The target is a GIY-YIG domain-containing protein.

Target sequence: MGARHYYVYILASHIGGTLYIGVTNDLIRRVGEHKLKLVEGFTEKYDVVKLVYFEQFDDPENAIKREKRLKKWSRAWKIALIEKDNPGWIDLYPEIAGGGG

Starting antibody Fv, numbered sequentially along each chain: VH: QVQLVESGGGVVQPGRSLRLSCAASGFTFSIFFMHWVRQAPGKGLEWVAVINPSGSSSYSVDSVKGRFTISRDNSKNTLFLQMNSLRAEDTAVYYCAKGSGINNLQLRLTVWGQGTTVTVSS VL: QSVLTQPPSVSAAPGQKVTISCSGSSSNVAMGFVSWYQQLPGTAPKLLIYDADLRRSGIPDRFSGSKSGTSTTLGITGLQTGDEADYYCGTGDSNSPGGVFGGGTKLTVL

Folding the sequences together gives this model.
């Protein structure tokens, strides 16, 4: 059945900066919420809002397991994960939010 | 339901061109890396090409580099493979496949089409 | 370009267990970046397992994955005749944005 999708994602402040790892069932909305909180100044993580990495899952248990694995990885391994396909740490949010056509 | 449907295969002579299409439905096409994978008769799977979500960056296997071009039209939810200068060794079933996001380290191809057959023979 | 090595064939009787190995470049396999695919005769491949040991929703738990060093293993218990297929491991190429598949393993259920 599984029409629902789950995402493990990484936000960054800037290239080489602070990382945040999360899981959500609505990637575009969740990242948009992080960015909105920065504009409004309501969060301790003011600048950790660039979407630099994500993976889709069809099973919430596997998404949660993956998120927990990634959180335990060394910073070097997290960076290697990001840089394999996004070496410039480009914010992917405009592509996914604007390319929904 | 998530679906990929390839079309555009056929029988062509060496040196000719062919354009494959892959119609996507049931998911947000524009946020995934998309791939082409081929399988020659009686052989294993061979990865062919990948394109990023926006279509701005792509990569293809050395044996087809300069001859095949992967592209996408996100407004039509369609992936393409333009195949030029076709050779007998390009004869295969060509599959369209959906990635799982920005991470290509696992080659996690979550949805596959049923394939379209390309035969290159004189 | 990375190379993934699989045995060309394995066989066992119904109800038995088989394992299929996939050995490759240490960085990708050591990090657990391996996926497994089943291809039944005349059909497209189907993703079974990813991240070395995460089973896709809807895949029976008699299919399992594990890794050790530079090797990843697909395990199938309680073999059924319907499991007779070609099995491929796949990973991202360590030197490019591309991917690589193993050569495939034909499973025969006797």
């Amino acid at each position: 059945m599984g029409a629902r999708h789950y995402y493990v994602y990484i936000l960054a402040s800037h290239i080489g900066g602070t990382l945040y790892i999360g899981v959500t069932n609505d990637l575009i909305r969740r990242v948009g919420e992080h960015k909105l909180k920065l504009v409004e100044g309501f969060t301790e993580k003011y600048d950790v809002v660039k979407l630099v990495y994500f993976e889709q899952f069809d099973d919430p248990e596997n998404a949660i397991k993956r998120e927990k694995r990634l959180k335990k990885w060394s910073r070097a391994w997290k960076i290697a994960l990001i840089e394999k396909d996004n070496p410039g740490w480009i914010d992917l949010y405009p592509e996914i939010a604007g390319g929904g056509g | 339901q998530v679906q990929l449907v390839e079309s555009g295969g056929g029988v062509v002579q060496p040196g000719r061109s062919l354009r494959l299409s892959c119609a996507a439905s049931g998911f947000t096409f524009s946020i995934f890396f998309m791939h082409w994978v081929r399988q020659a008769p009686g052989k294993g799977l061979e990865w062919v090409a990948v394109i990023n979500p926006s279509g701005s960056s792509s990569y293809s296997v050395d044996s087809v580099k300069g001859r095949f071009t992967i592209s996408r039209d996100n407004s039509k939810n369609t992936l393409f493979l333009q195949m030029n200068s076709l050779r007998a060794e390009d004869t295969a079933v060509y599959y369209c496949a959906k990635g799982s996001g920005i991470n290509n380290l696992q080659l996690r191809l979550t949805v596959w089409g049923q394939g379209t057959t390309v035969t290159v023979s004189s | 370009q990375s190379v993934l090595t699989q045995p060309p064939s394995v066989s066992a009787a119904p109800g038995q267990k088989v394992t299929i190995s996939c050995s490759g470049s240490s960085s990708n396999v050591a990090m657990g970046f391996v996926s497994w695919y089943q291809q039944l005769p005349g059909t497209a491949p189907k993703l079974l397992i990813y991240d070395a040991d995460l089973r896709r929703s809807g895949i029976p738990d008699r299919f399992s994955g594990s890794k050790s060093g530079t090797s990843t293993t697909l395990g199938i218990t309680g073999l059924q005749t319907g499991d007779e297929a070609d099995y491929y491991c796949g990973t991202g190429d360590s030197n490019s944005p591309g991917g690589v598949f193993g050569g495939g393993t034909k499973l025969t259920v006797l």

All structures and binding outcomes here are computer predictions, not measurements.

## Trial 1: VH I31M and N104T

Swap in VH I31M and N104T, and predicted binding ends up stronger. In CDR-H1, methionine keeps isoleucine's contacts with target F54 and I96 and also reaches Y7. In CDR-H3, threonine retains the backbone hydrogen bond to target D85, packs against that residue and adds hydrogen bonds to K84 and D85, although VH N103 loses its bond to target E55. Either mutation could supply the gain, and the pair becomes the current lead.

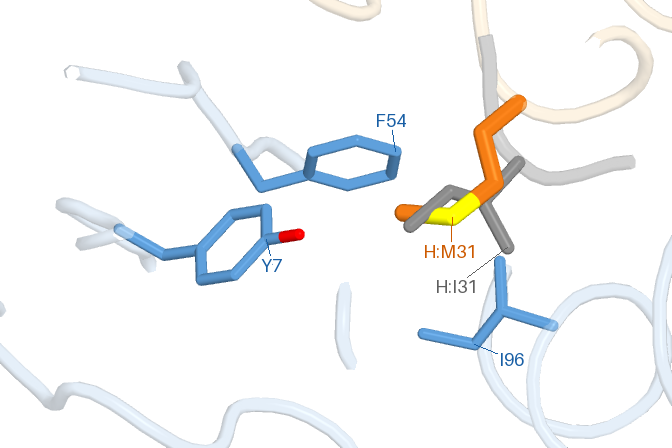
VH I31M beside target Y7, F54 and I96, with the old side chain gray, the new one orange and target residues blue. Throughout, dashed lines are the polar contacts of just the one model drawn; the text counts only contacts that most of the models share.

## Trial 2: VL F33Q and L54Y

Were the current lead to take on VL F33Q and L54Y, the predicted result would be weaker binding. Glutamine trades aromatic packing against target R66 and W73 for a hydrogen bond to R66. Tyrosine extends leucine's contacts with target N62 and K65 to F57, R66 and R69, while VH L105 slips off target L81. The new contacts may not repay the lost packing, and both mutations are dropped.

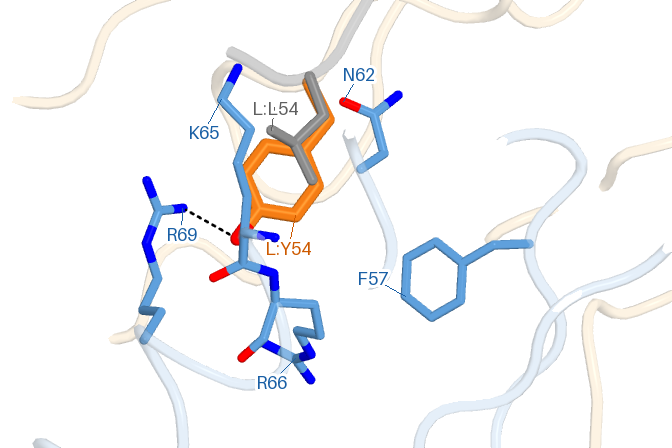
VL L54Y with target F57, N62, K65, R66 and R69.

## Trial 3: VH F32E and S100R

Here VH F32E and S100R are examined. Modelled binding is greatly diminished. Target Q56 loses its packing against VH F32, its backbone bond with VH S100 and its hydrogen bond with VH K98. The backbone bond from VH I102 to target F54 also goes. The new charged side chains appear to unsettle the pairing with this target strand, and neither is kept.

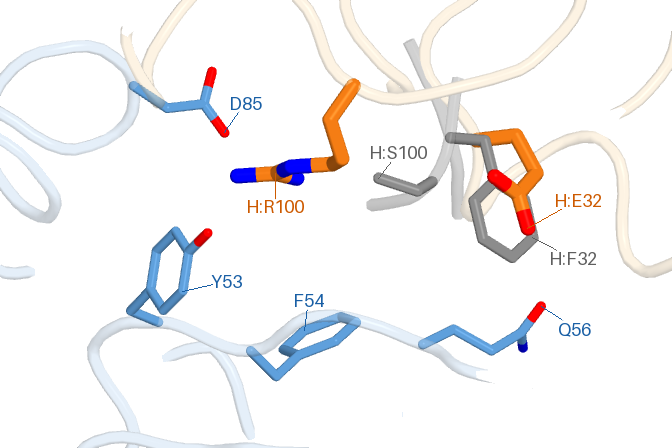
VH S100R and F32E near target Y53, F54, Q56 and D85, with the old binder laid onto the new pose.

## Trial 4: VH M31L and Q106T

Next come VH M31L and Q106T. Predicted affinity: about the same. Leucine contacts target I96 but gives up Y7 and F54, while VH position 106 only grazes target E55 and R66 with either residue. The contacts do not explain why the lost packing costs so little. The current lead stands.

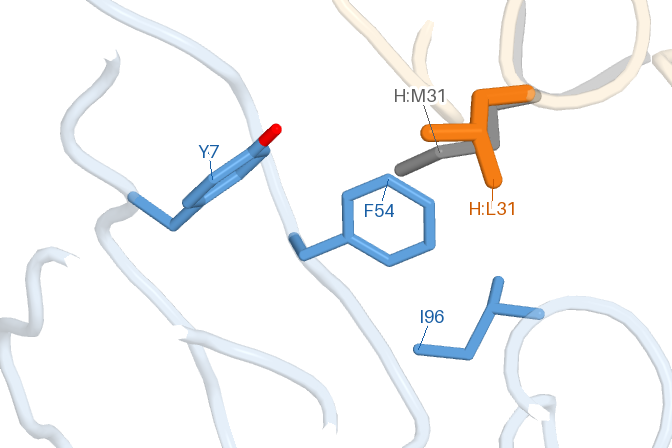
VH M31L with target Y7, F54 and I96.

## Trial 5: VL Y50M

Swap in VL Y50M, and the variant is predicted to bind much like the current lead. At this framework position, methionine still lies against target F57 and N62 but lacks tyrosine's hydrogen bond to N62. Packing therefore seems to matter more than the hydroxyl group. Tyrosine stays.

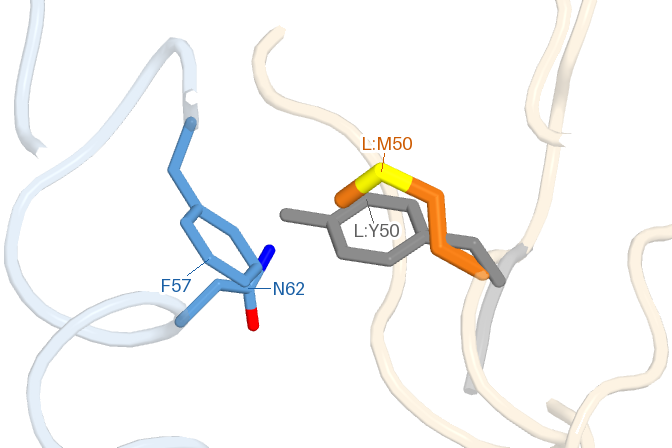
VL Y50M with target F57 and N62.

## Trial 6: VH S100R and VL D51E

With VH S100R and VL D51E, the expected result would be a large loss of binding. Arginine keeps the backbone bond to target Q56. Glutamate keeps the salt bridges to target R66 and R69, though a backbone bond to R69 disappears, and VH N103 moves its hydrogen bond from target Y53 to the L81 backbone. These modest shifts hardly explain so large a drop. The pair is discarded.

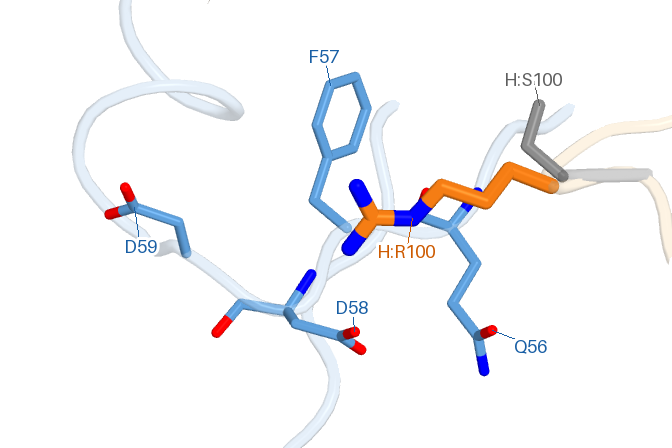
VH S100R with target Q56, F57, D58 and D59.

## Trial 7: VL D53S and R55S

This trial examines VL D53S and R55S. Computed binding is essentially unaffected. At VL 53, a hydrogen bond replaces the salt bridge to target R69. VL 55 bonds to target N62 through its backbone, which serine can do as well as arginine. Neither charge appears essential, but the current lead is retained.

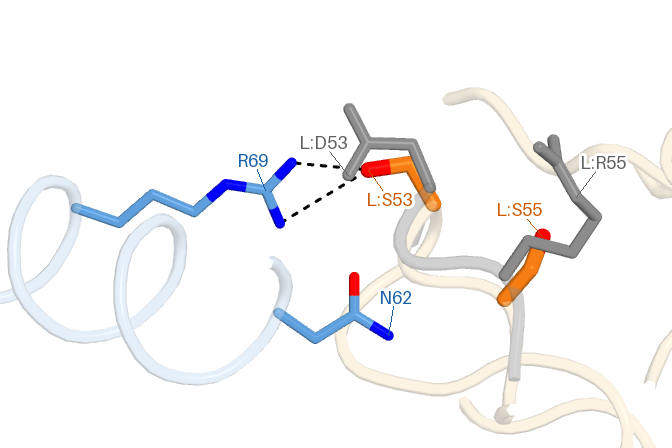
VL R55S and D53S with target N62 and R69.

## Trial 8: VL Y50G and R55Y

The mutations are VL Y50G and R55Y. Predicted affinity: far worse. In the current lead, both positions hydrogen-bond to target N62, and VL Y50 rests against target F57 and N62. The variant cannot be placed reliably on the target, so its contacts are unknown. Glycine plausibly leaves a gap where the ring sat, though the new tyrosine may also interfere. Neither is kept.

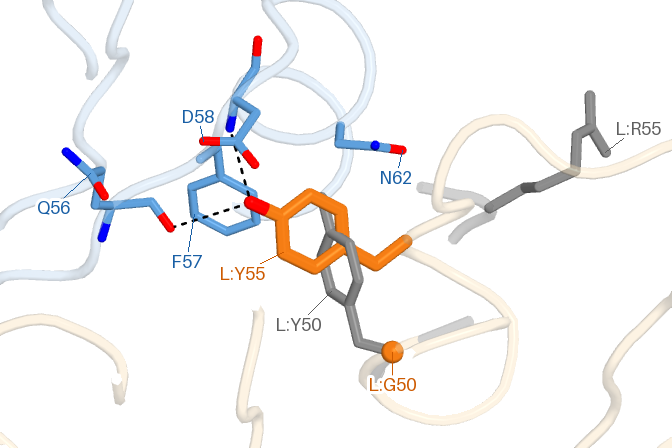
VL R55Y and Y50G with target Q56, F57, D58 and N62.

## Trial 9: VL Y50T and D51S

Put in VL Y50T and D51S, and modelled binding ends up weaker. Threonine does not maintain tyrosine's contacts with target F57 and N62, and neutral serine forfeits the salt bridges to target R66 and R69. Lost bulk, lost charge or both could be responsible. The current lead stands.

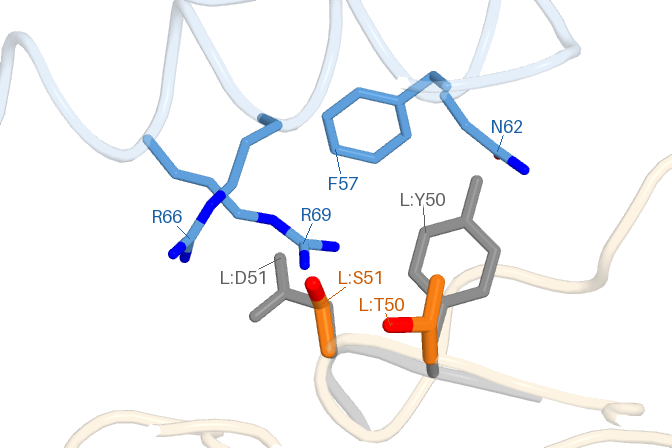
VL D51S and Y50T with target F57, N62, R66 and R69.

## Trial 10: VH R108K

Were the binder to take on VH R108K, predicted binding would improve. Lysine preserves the salt bridge to target E55 and exchanges packing against F57 for a hydrogen bond to the Q56 backbone. Its compact charged tip may fit this strand better than arginine's broad one. This variant becomes the current lead.

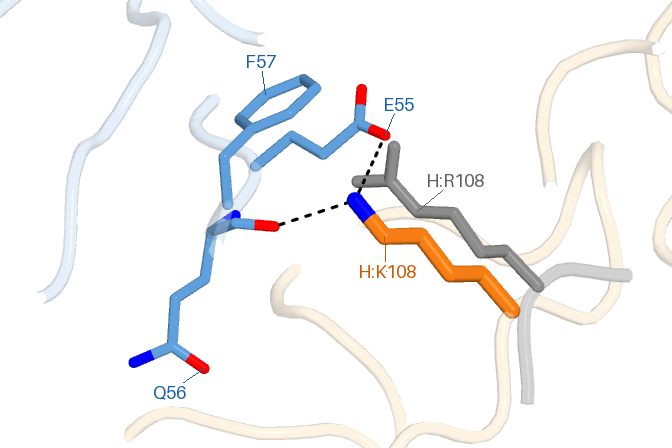
VH R108K with target E55, Q56 and F57.

## Trial 11: VH S100G

Here VH S100G is examined. Predicted binding is diminished. The backbone bond to target Q56 survives, so the contacts do not account for the loss. Glycine's flexibility may make it costlier to hold CDR-H3 in its bound shape. Serine stays.

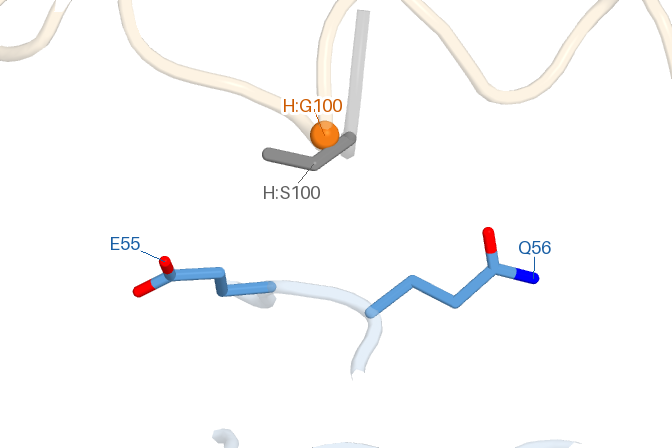
VH S100G with target E55 and Q56.

## Trial 12: VH P53L and L105F

Next come VH P53L and L105F. Computed affinity: improved. In CDR-H2, leucine reaches target F54, whereas proline has no lasting contact. Phenylalanine offers a larger surface to the existing partners of VH 105, target L81 and K84. Elsewhere, VH N103 regains its bond to target E55, and VL D51 forms a salt bridge with target R69. Fuller hydrophobic packing at either site may explain the gain, and both mutations join the current lead.

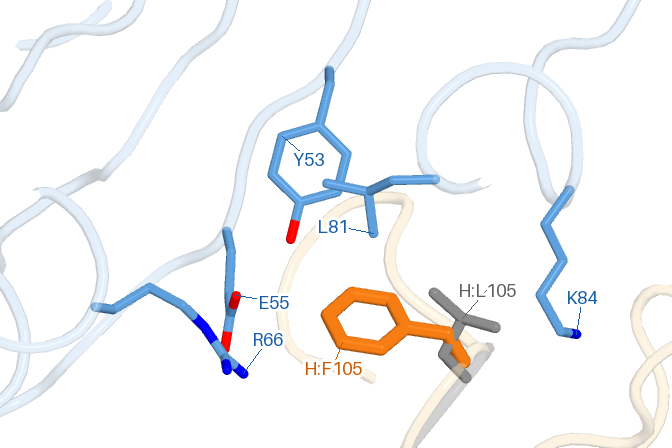
VH L105F with target Y53, E55, R66, L81 and K84.

## Trial 13: VH S100A

Swap in VH S100A, and the variant is expected to bind like the current lead. Alanine keeps the backbone bond to target Q56, suggesting that serine's hydroxyl is dispensable. Unlike glycine, both residues have a small side chain that restrains the backbone. The mutation is not carried forward.

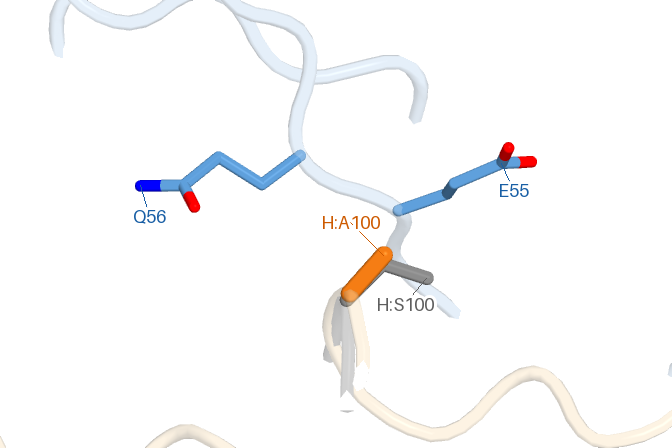
VH S100A with target E55 and Q56.

## Trial 14: VH S100A and VL N28I

Combining VH S100A with VL N28I would bring no real change in predicted binding. The backbone bond to target Q56 again holds, and isoleucine settles against target K84, which asparagine only brushes. VH N103 loses its bond to target E55, possibly offsetting that packing. Neither mutation is adopted.

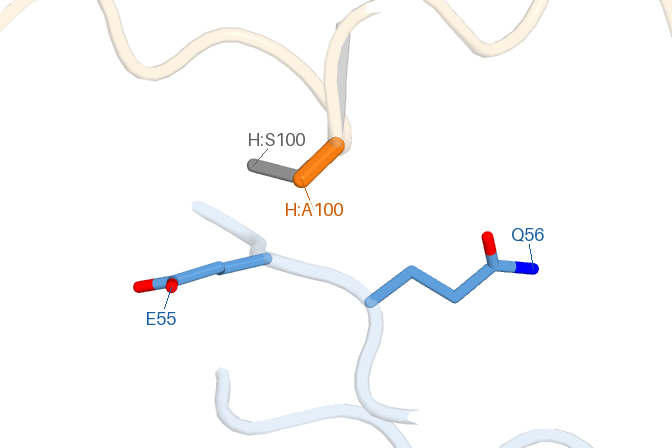
VH S100A in the double mutant, with target E55 and Q56.

## Trial 15: VH N103R and VL R56G

This trial examines VH N103R and VL R56G. Modelled binding falls sharply. Arginine, perhaps too long for the site, loses asparagine's packing against target Y53 and its bond to E55. Glycine removes the salt bridge to target D58, and VH T104 also lets go of its bond to target K84. The damage cannot be assigned to one mutation, and both are dropped.

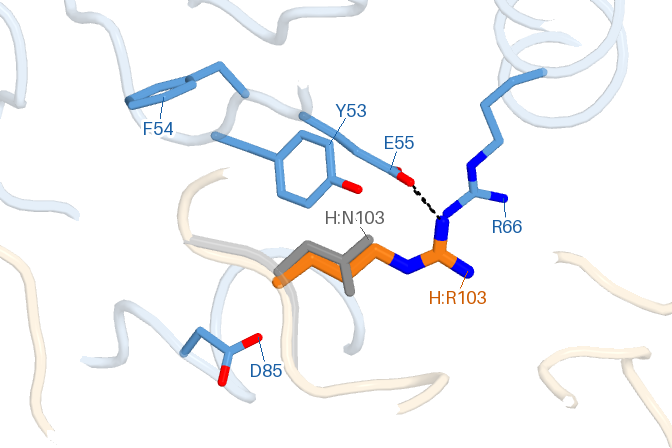
VH N103R with target Y53, F54, E55, R66 and D85.

## Trial 16: VL N28I

Now VL N28I is tried alone. Predicted affinity: maintained. Isoleucine again turns a glancing contact with target K84 into packing, while VL D51 loses its salt bridge to target R69 and sits near the like-charged E55. An added contact need not be a net gain, and the current lead stands.

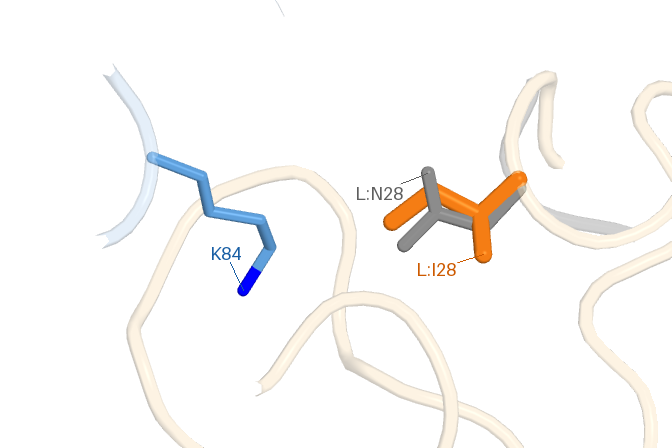
VL N28I with target K84.

## Trial 17: VH I102L and VL D93F

Put in VH I102L and VL D93F, and computed binding ends up about the same. Leucine loses contact with target Y53 but keeps the packing against F54 and L92 and the backbone bond to F54. VL 93 bonds to target K84 through its backbone before and after, which may explain its tolerance. Neither mutation is kept.

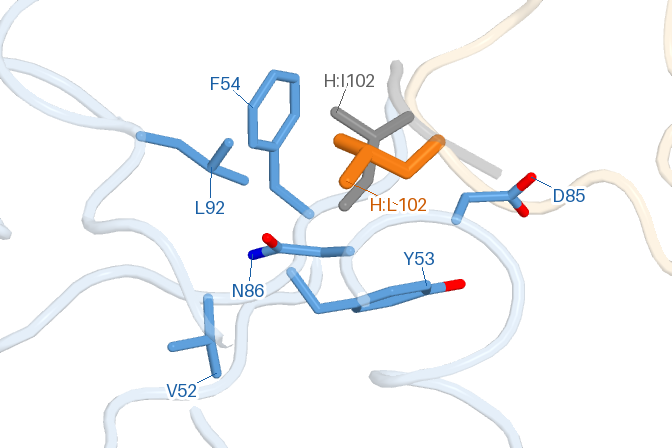
VH I102L with target V52, Y53, F54, D85, N86 and L92.

## Trial 18: VL D51E

Were the current lead to take on VL D51E, predicted binding would hardly change. Glutamate preserves the salt bridges to target R66 and R69 and adds packing against R66, so charge seems to matter more than length. This points to VH S100R as the likely cause of the drop in trial 6, although the current lead has changed since then. Aspartate stays.

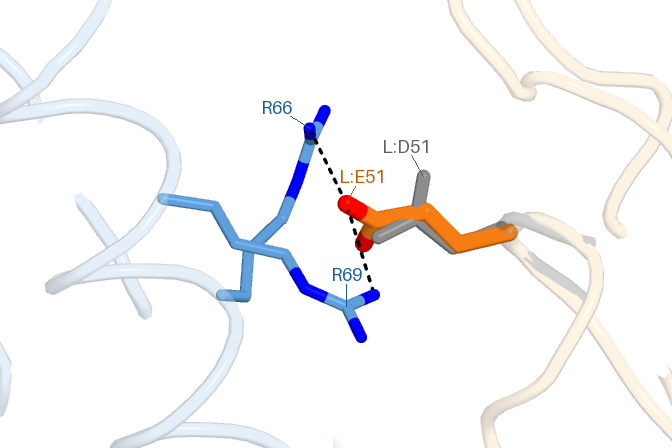
VL D51E with target R66 and R69.

## What the predictions favor

The best design is the trial 12 variant, carrying VH I31M, P53L, N104T, L105F and R108K with VL unchanged. It is predicted to bind far better than the start, and its interface is modelled with confidence.

Final sequence: VH: QVQLVESGGGVVQPGRSLRLSCAASGFTFSMFFMHWVRQAPGKGLEWVAVINLSGSSSYSVDSVKGRFTISRDNSKNTLFLQMNSLRAEDTAVYYCAKGSGINTFQLKLTVWGQGTTVTVSS VL: QSVLTQPPSVSAAPGQKVTISCSGSSSNVAMGFVSWYQQLPGTAPKLLIYDADLRRSGIPDRFSGSKSGTSTTLGITGLQTGDEADYYCGTGDSNSPGGVFGGGTKLTVL

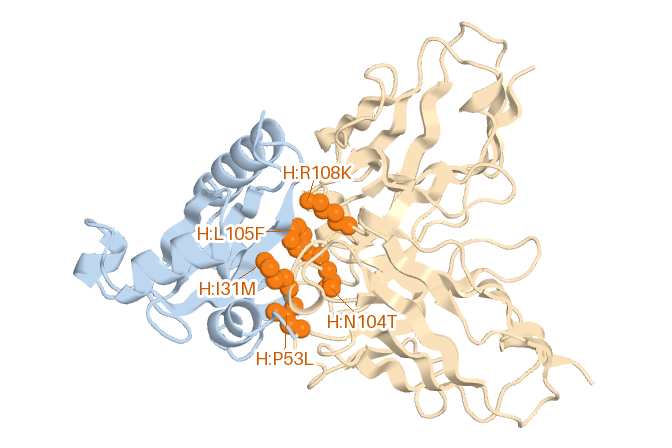
The whole final complex, with the target pale blue, the binder pale orange and side chains that differ from the start as orange spheres.

Along the target strand from Y53 to F57, the predictions favor backbone pairing with CDR-H3, using serine or alanine at VH 100 and isoleucine or leucine at VH 102. Asparagine at VH 103 and lysine at VH 108 serve target E55. The favored mutation pairs put hydrophobic residues at VH 31 and 53 against target F54, threonine at VH 104 by target K84 and D85, and phenylalanine at VH 105 against target L81 and K84.

On the VL side, the predictions favor a bulky residue at VL 50 against target F57 and N62, and an acid at VL 51 facing target R66 and R69.

They argue against glycine, and probably arginine, at VH 100. On the less certain evidence of paired mutations, they also disfavor shrinking VL 50, placing arginine at VH 103, removing the charge at VL 51 or 56, and replacing the aromatic rings at VH 32 or VL 33 with polar side chains.